# Reshaping a nanobody against a CheW-like domain

The target was a CheW-like domain-containing protein from Nitrospirota, possibly represented here by a single domain. Its binding site lay mostly on strands, where hydrophobic side chains mixed with histidines and charged residues.

Target sequence: MVEETVHLVTFLVGAEEYGLDINAITEVVRPLKITPLPKMPAFIEGVINLRGVIIPVVDLRNRFELHTVKNDPRVMRMVITRGAVPAEGTSPGLLGLVVDRVNEVIHVPKQAIDPAPEAATGRQAGFITGMGKVGDRLIILLGIGRILSRQERTALAEAGNA

Starting nanobody: EVQLVESGGGLVQAGGSLRLSCAASGRTFSVFAMGWFRQAPGKERTFVARIFFEADLSYYADSVKGRFTISRDNAKNTVYLQMNSLKPEDTAIYYCAAGELSASGKPYEYWGQGTQVTVSS

The two are predicted to dock like this:
Amino acid sequence: MVEETVHLVTFLVGAEEYGLDINAITEVVRPLKITPLPKMPAFIEGVINLRGVIIPVVDLRNRFELHTVKNDPRVMRMVITRGAVPAEGTSPGLLGLVVDRVNEVIHVPKQAIDPAPEAATGRQAGFITGMGKVGDRLIILLGIGRILSRQERTALAEAGNA
Amino acid sequence: EVQLVESGGGLVQAGGSLRLSCAASGRTFSVFAMGWFRQAPGKERTFVARIFFEADLSYYADSVKGRFTISRDNAKNTVYLQMNSLKPEDTAIYYCAAGELSASGKPYEYWGQGTQVTVSS
């Protein structure tokens, strides 16, 4: 059997490097103005207008509780993802993630991915699917379907209907 | 309505090089991430390379990494695939693909007609 690899876009949130499957990523853009909206769930920073498409945005620093990390807006990016929210009606099912810096695309053999530590697979860190060691780097793998909990997806859908 | 037109294919000896071009026209301001795919005779279409415009990131299939380079010229709405050290197994029809952000959110919704690349041994 030929060894399978995962292809990750890596990015920084605070001091740590994370990876997300490139197939979950529609685009990476410079930060756009985030417009807060009333009655959005607290985990949603607001929405952006990307070429006429309105996309809810989550700030991963806030979500990972890294509030003291200084950022540089010149290198900050928004990673536009597909698969964290369902596509319904006219909604394309996109979610923007604010990150501190996007690094590169890497190819990681599945054997180089260890299971997430037990402490990190709890309800408050269930978005981590594994840990990849690439040279001296430790890459925290995120699952696109785990970025939001079931309750959070429901709350976001309910807010869009209100 | 985005239209993609590939060019630059042809016959080349193994070890040689070709540069493919993909010109986009129409609603090009709505195009996100463009990529290249290829289809060998009797095989499924497979991924070759993708470029993200804003982040200047490139992503390659393992079989072409180190030999192929994807690049872009936004002024011409054109994406290129520089193919070096070509092998007979690179023989295929090469397709350019792109997505439109405001449509279904799918990464590859628009496709060109393809350009033939033939690598002789």
């Amino acid at each position: 059997m030929v060894e399978e690899t995962v292809h990750l876009v890596t990015f920084l949130v605070g001091a740590e490097e994370y990876g997300l499957d490139i197939n979950a990523i529609t685009e990476v853009v410079r930060p756009l103005k985030i417009t807060p909206l009333p009655k959005m769930p607290a985990f949603i920073e607001g929405v952006i207008n990307l070429r006429g498409v309105i996309i809810p945005v989550v700030d991963l620093r806030n979500r990972f509780e890294l509030h003291t990390v200084k950022n540089d807006p010149r290198v900050m990016r928004m990673v536009i993802t597909r698969g964290a929210v369902p596509a319904e009606g006219t909604s394309p099912g996109l979610l923007g993630l604010v990150v501190d810096r996007v690094n590169e695309v890497i190819h990681v053999p599945k054997q180089a991915i260890d299971p997430a530590p037990e402490a990190a697979t709890g309800r408050q860190a269930g978005f981590i699917t594994g840990m990849g060691k690439v040279g001296d780097r430790l890459i925290i793998l995120l699952g696109i379907g785990r970025i939001l909990s079931r309750q959070e997806r429901t709350a976001l859908a309910e807010a869009g209907n209100a | 309505e985005v239209q993609l037109v590939e060019s630059g294919g042809g016959l080349v000896q193994a070890g040689g090089s070709l540069r493919l071009s993909c010109a986009a026209s129409g609603r090009t301001f709505s195009v996100f991430a463009m990529g290249w795919f290829r289809q060998a005779p009797g095989k499924e279409r497979t991924f070759v390379a993708r470029i993200f415009f804003e982040a200047d990131l490139s992503y390659y299939a393992d079989s072409v990494k180190g030999r192929f380079t994807i690049s872009r010229d936004n002024a011409k709405n054109t994406v290129y695939l520089q193919m070096n050290s070509l092998k007979p197994e690179d023989t295929a029809i090469y397709y350019c693909a792109a997505g439109e952000l405001s449509a279904s959110g799918k990464p590859y919704e628009y496709w060109g007609q393809g350009t033939q690349v033939t690598v002789s041994s």

Numbering ran sequentially along each chain, without an antibody scheme. Nothing was measured in a lab: both the structures and the effect of each variant were computed. Every variant was built on and compared with the baseline, the best design up to that point, and all changes were in the nanobody.

## A103P + G105S + Y108K

We began in CDR3, where A103 grazed target P92, the G105 backbone hydrogen-bonded to target R82, and Y108 had no steady contact. This variant was predicted to impair binding.

P103 and S105 only brushed the target, and K108 found no partner. The R82 bond disappeared, perhaps because the loop needed glycine's flexibility. We kept the starting design.

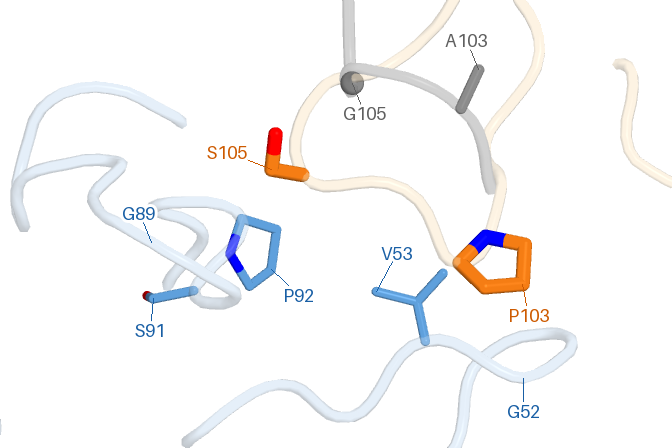
G105S and A103P near target G52, V53, G89, S91 and P92, with old side chains gray, new ones orange and target residues blue. In every panel, a dashed line is a polar contact in that particular model; the text goes by what most predictions agree on, which may be fewer bonds.

## F32P + S58G

In CDR1, F32 packed against target E27, while S58 in CDR2 lightly touched target V105. The pair was predicted to destabilize the complex severely.

No reliable pose emerged. Proline restricts a backbone and glycine loosens it, so either might have disturbed its loop.

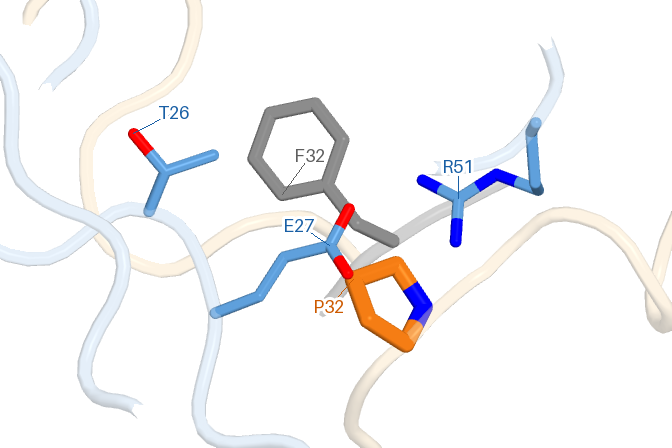
F32P with target T26, E27 and R51.

## F53K + A103W + G105L

F53 in CDR2 grazed target E27, A103 brushed target P92, and G105 bonded to target R82. Together, these changes were predicted to be damaging.

W103 rested on target T90, S91 and P92, and K53 made a backbone hydrogen bond to E27. However, K53 approached the like-charged target R51, and the R82 bond was again lost, which may have outweighed the added packing.

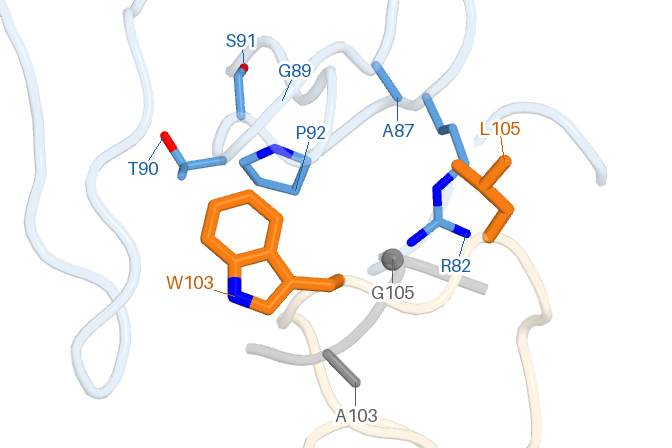
A103W and G105L with target R82, A87 and G89 through P92.

## F52L + L57I + S102I

In CDR2, F52 lay against target I22, I25 and E27, and L57 against target V102 and E104. S102 in CDR3 had no steady partner. Binding was predicted to be greatly impaired.

The binder had no dependable placement. All three new residues were hydrophobic, suggesting that shape mattered as well as greasiness.

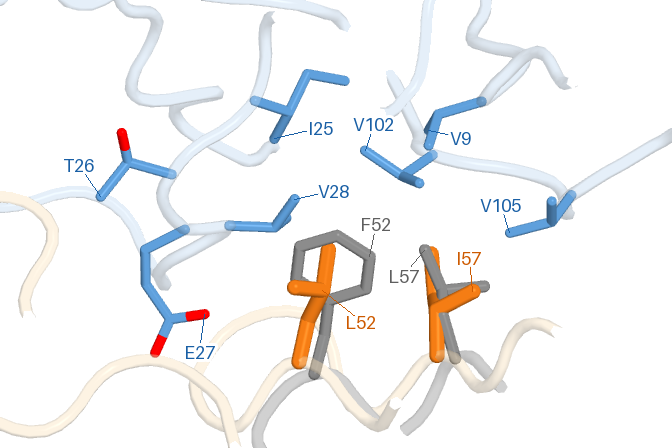
F52L and L57I, overlaid on the baseline pose, with target V9, I25 through V28, V102 and V105.

## F32Y + G105L + P107L

F32 contacted target E27, G105 bonded to target R82, and P107 in CDR3 had no lasting contact. This combination was predicted to be highly damaging.

Its pose was uncertain. G105L had now appeared in two setbacks, although the tyrosine's added hydroxyl or the missing proline could also have contributed.

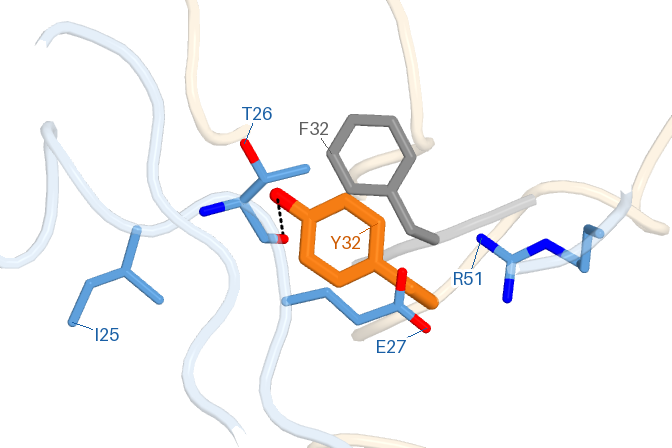
F32Y with target I25, T26, E27 and R51.

## F29Q + R50Y + F53L

R50 in CDR2 hydrogen-bonded to the backbone of target I25 and T26. F29 in CDR1 grazed target R51, and F53 grazed target E27. The changes were predicted to destabilize the complex strongly.

No convincing pose remained. Tyrosine may have been a poor substitute for arginine's long, flexible side chain.

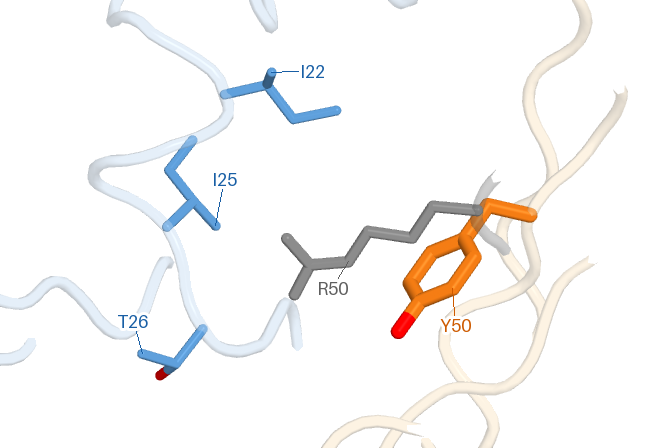
R50Y with target I22, I25 and T26.

## S102R + S104G

Neither of these CDR3 serines had steady contact with the target. Replacing them was predicted to improve binding, and the variant became the baseline.

R102 hydrogen-bonded to the backbone of target G52 and packed against target V53, while G104 brushed target R82, P92 and L94. Binder G105 gained a backbone bond to target T26, and binder K106 leaned on R82. Arginine's reach and glycine's flexibility plausibly helped the loop settle.

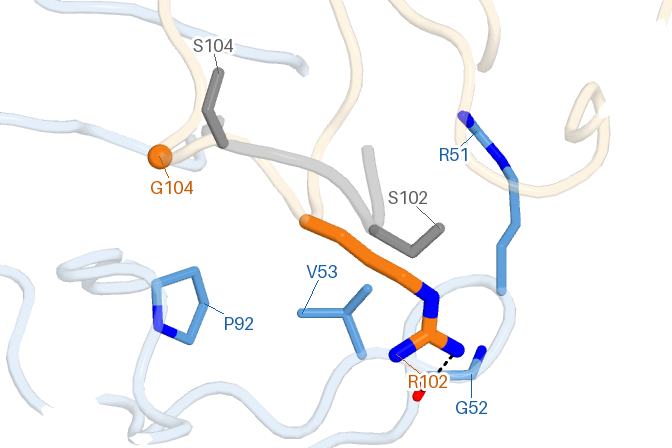
S102R and S104G with target R51, G52, V53 and P92.

## V31A + F32K + Y59R

In CDR1, V31 made a backbone bond to target R51, and F32 now rested on target T26. Y59 in CDR2 hydrogen-bonded to target H7 and packed against H7, I22, V105 and H107. The variant was predicted to impair binding severely.

It had no reliable pose. Arginine probably suited that partly hydrophobic patch less well than a flat ring.

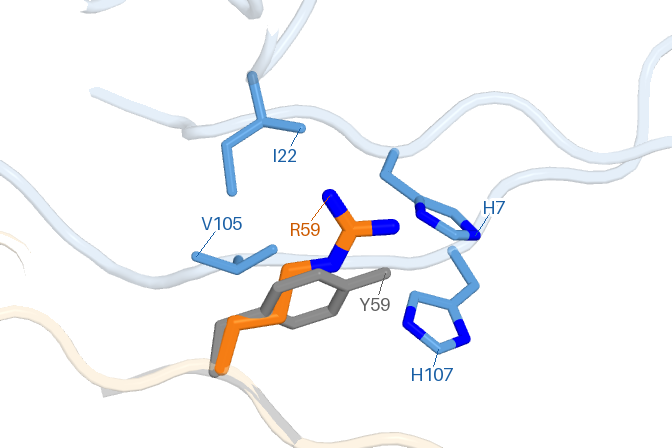
Y59R, overlaid on the baseline pose, with target H7, I22, V105 and H107.

## R50F + L57I + Y59L

Within CDR2, R50 bonded to the target's I25 backbone, L57 contacted target V9, E104 and V105, and Y59 covered the patch around target H7. These changes were predicted to be very damaging.

The pose shifted, leaving F50 without a steady partner. I57 met target V28 and V102, and L59 met target V9 and V105. Those contacts apparently could not replace the lost hydrogen bonds to I25 and H7.

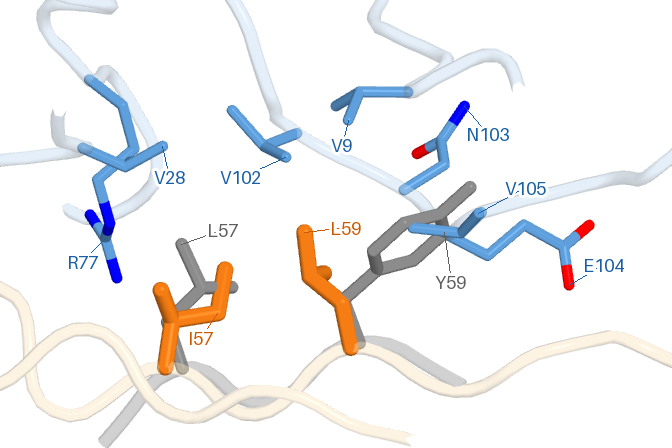
Y59L and L57I, with the old binder overlaid on the new pose, near target V9, V28, R77 and V102 through V105.

## F29I + E54G + P107E

F29 now packed against target R51, and P107 grazed target R82. E54 in CDR2 touched target V29 and formed a salt bridge with R51. The complex was predicted to be greatly destabilized.

The binder's position became uncertain. Removing two partners of R51 at once was one possible cause.

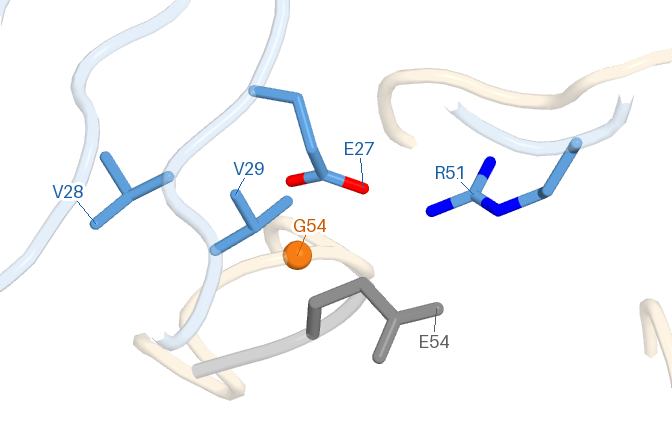
E54G, overlaid on the baseline pose, with target E27, V28, V29 and R51.

## F53R + S58P + P107D

F53 made a backbone bond to target E27 and rested on target R51. S58 had no steady contact, and P107 grazed target R82. This set was predicted to be advantageous, so we carried it forward.

R53 still packed against R51 despite their like charges. P58 only brushed target V105, and D107 only brushed R82, so the direct contacts explained little. A small repositioning may have helped, as binder L57 gained target V28, L101 gained target L94, and framework D62 bonded to target T5.

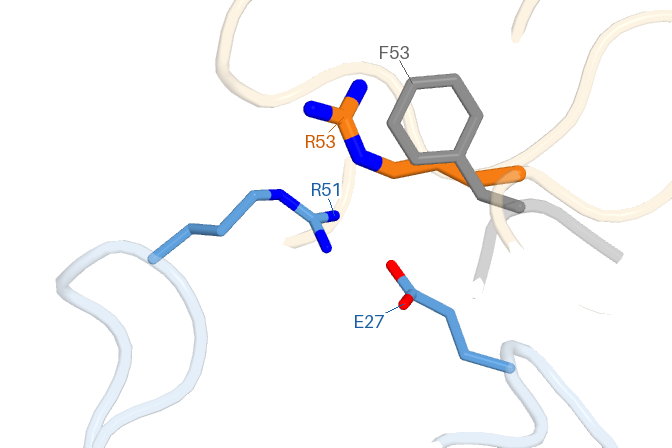
F53R with target E27 and R51.

## F52Y + A55S + G104Q

F52 lay across target I22, I25, T26 and E27. A55 in CDR2 packed against target V28, and G104 skimmed target T26, R82, P92 and L94. Binding was predicted to be sharply impaired.

No dependable pose was found. The added hydroxyls may have been unwelcome beside hydrophobic residues, or glutamine may have crowded CDR3.

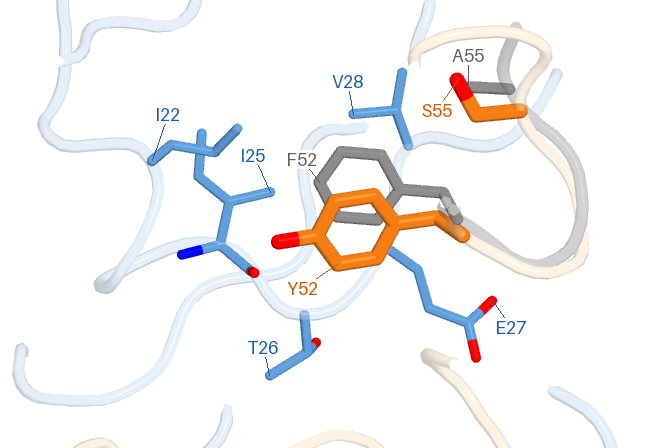
F52Y and A55S, overlaid on the baseline pose, with target I22 and I25 through V28.

## R50T + F52Y

R50 bonded to the target's I25 backbone, and F52 covered target I22 and I25 through E27. This pair was predicted to be severely damaging.

Again the pose was unresolved. Threonine probably lacked arginine's reach, though F52Y, shared with the previous variant, was equally suspect.

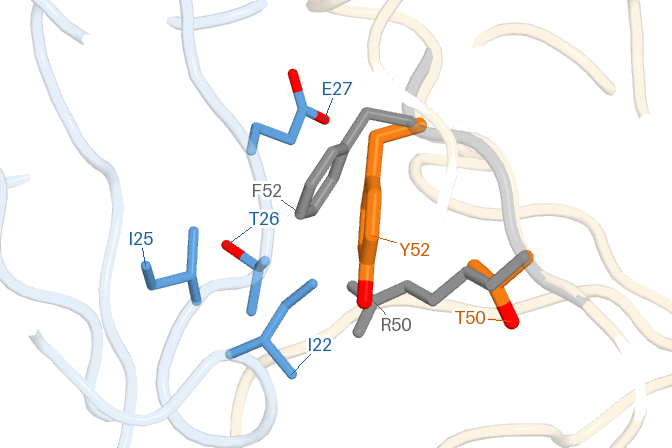
F52Y and R50T, overlaid on the baseline pose, with target I22, I25, T26 and E27.

## F32N + E100D + A103K

F32 packed against target T26 and E27, while E100 and A103 in CDR3 had no steady contacts. The changes were predicted to stabilize the complex, giving us a new baseline.

N32 hydrogen-bonded to E27 and the T26 backbone, while D100 and K103 merely grazed target R51 and R82, respectively. Framework D62 and K65 gained contacts with target H7 and H107, though R50 lost its I25 bond. Asparagine's short amide seemed well matched to this polar spot, but it was not tested alone.

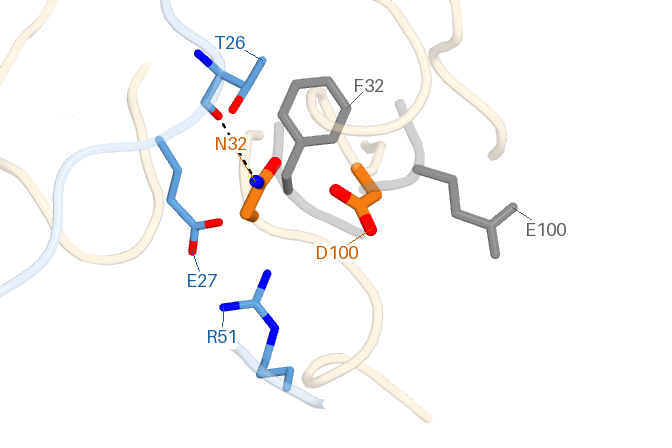
F32N and E100D with target T26, E27 and R51.

## N32Q + Y59R + L101V

N32 bonded to target T26 and E27, Y59 engaged target H7, I22 and V105, and L101 in CDR3 rested on T26. The variant was predicted to impair binding greatly, and the baseline stayed.

No reliable pose survived. Glutamine may have been too long or valine too short, and Y59R had already featured in one large setback.

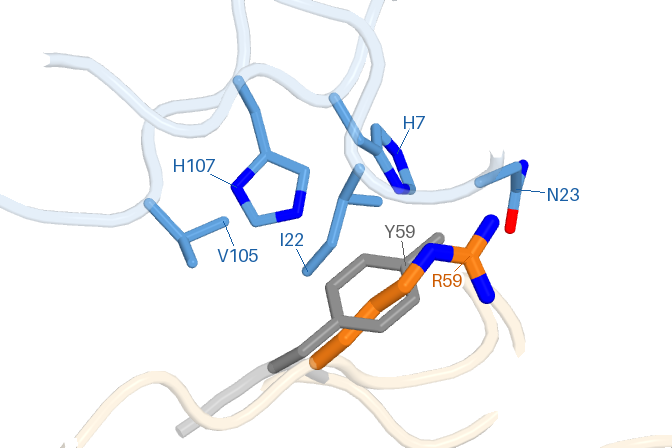
Y59R with target H7, I22, N23, V105 and H107.

## What this target wanted

The best design combined S102R + S104G, F53R + S58P + P107D, and F32N + E100D + A103K. It was predicted to bind far better than the start, with a confidently modelled interface.

Final nanobody: EVQLVESGGGLVQAGGSLRLSCAASGRTFSVNAMGWFRQAPGKERTFVARIFREADLPYYADSVKGRFTISRDNAKNTVYLQMNSLKPEDTAIYYCAAGDLRKGGKDYEYWGQGTQVTVSS

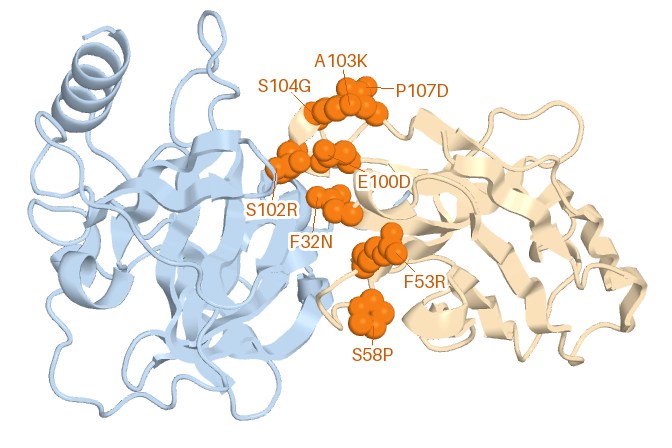
The final complex, with the target pale blue, the binder pale orange and changed side chains as orange spheres.

Since changes always came in groups, each position's role remained an inference. Around target T26 and E27, the predictions favored a short amide at binder position 32, phenylalanine at 52 and leucine at 101. They also favored a long, positive side chain at 102, where arginine ended up salt-bridged to E27 and bonded to the target's L50 backbone.

Elsewhere, they favored small A55 and hydrophobic L57 against target V28, and the ring and hydroxyl of Y59 at the target's H7, I22 and V105 patch. Framework Y60, D62 and K65 engaged target H107, with D62 also bonding to T5 and H7. Binder R50 finished packed against I22.

The predictions argued against replacing binder R50, F52, L57 or Y59, even with similar residues, and against adding side chains at the CDR3 glycines 104 and 105. They favored keeping that hydrophobic and aromatic packing while adding polar contacts of the right length around it.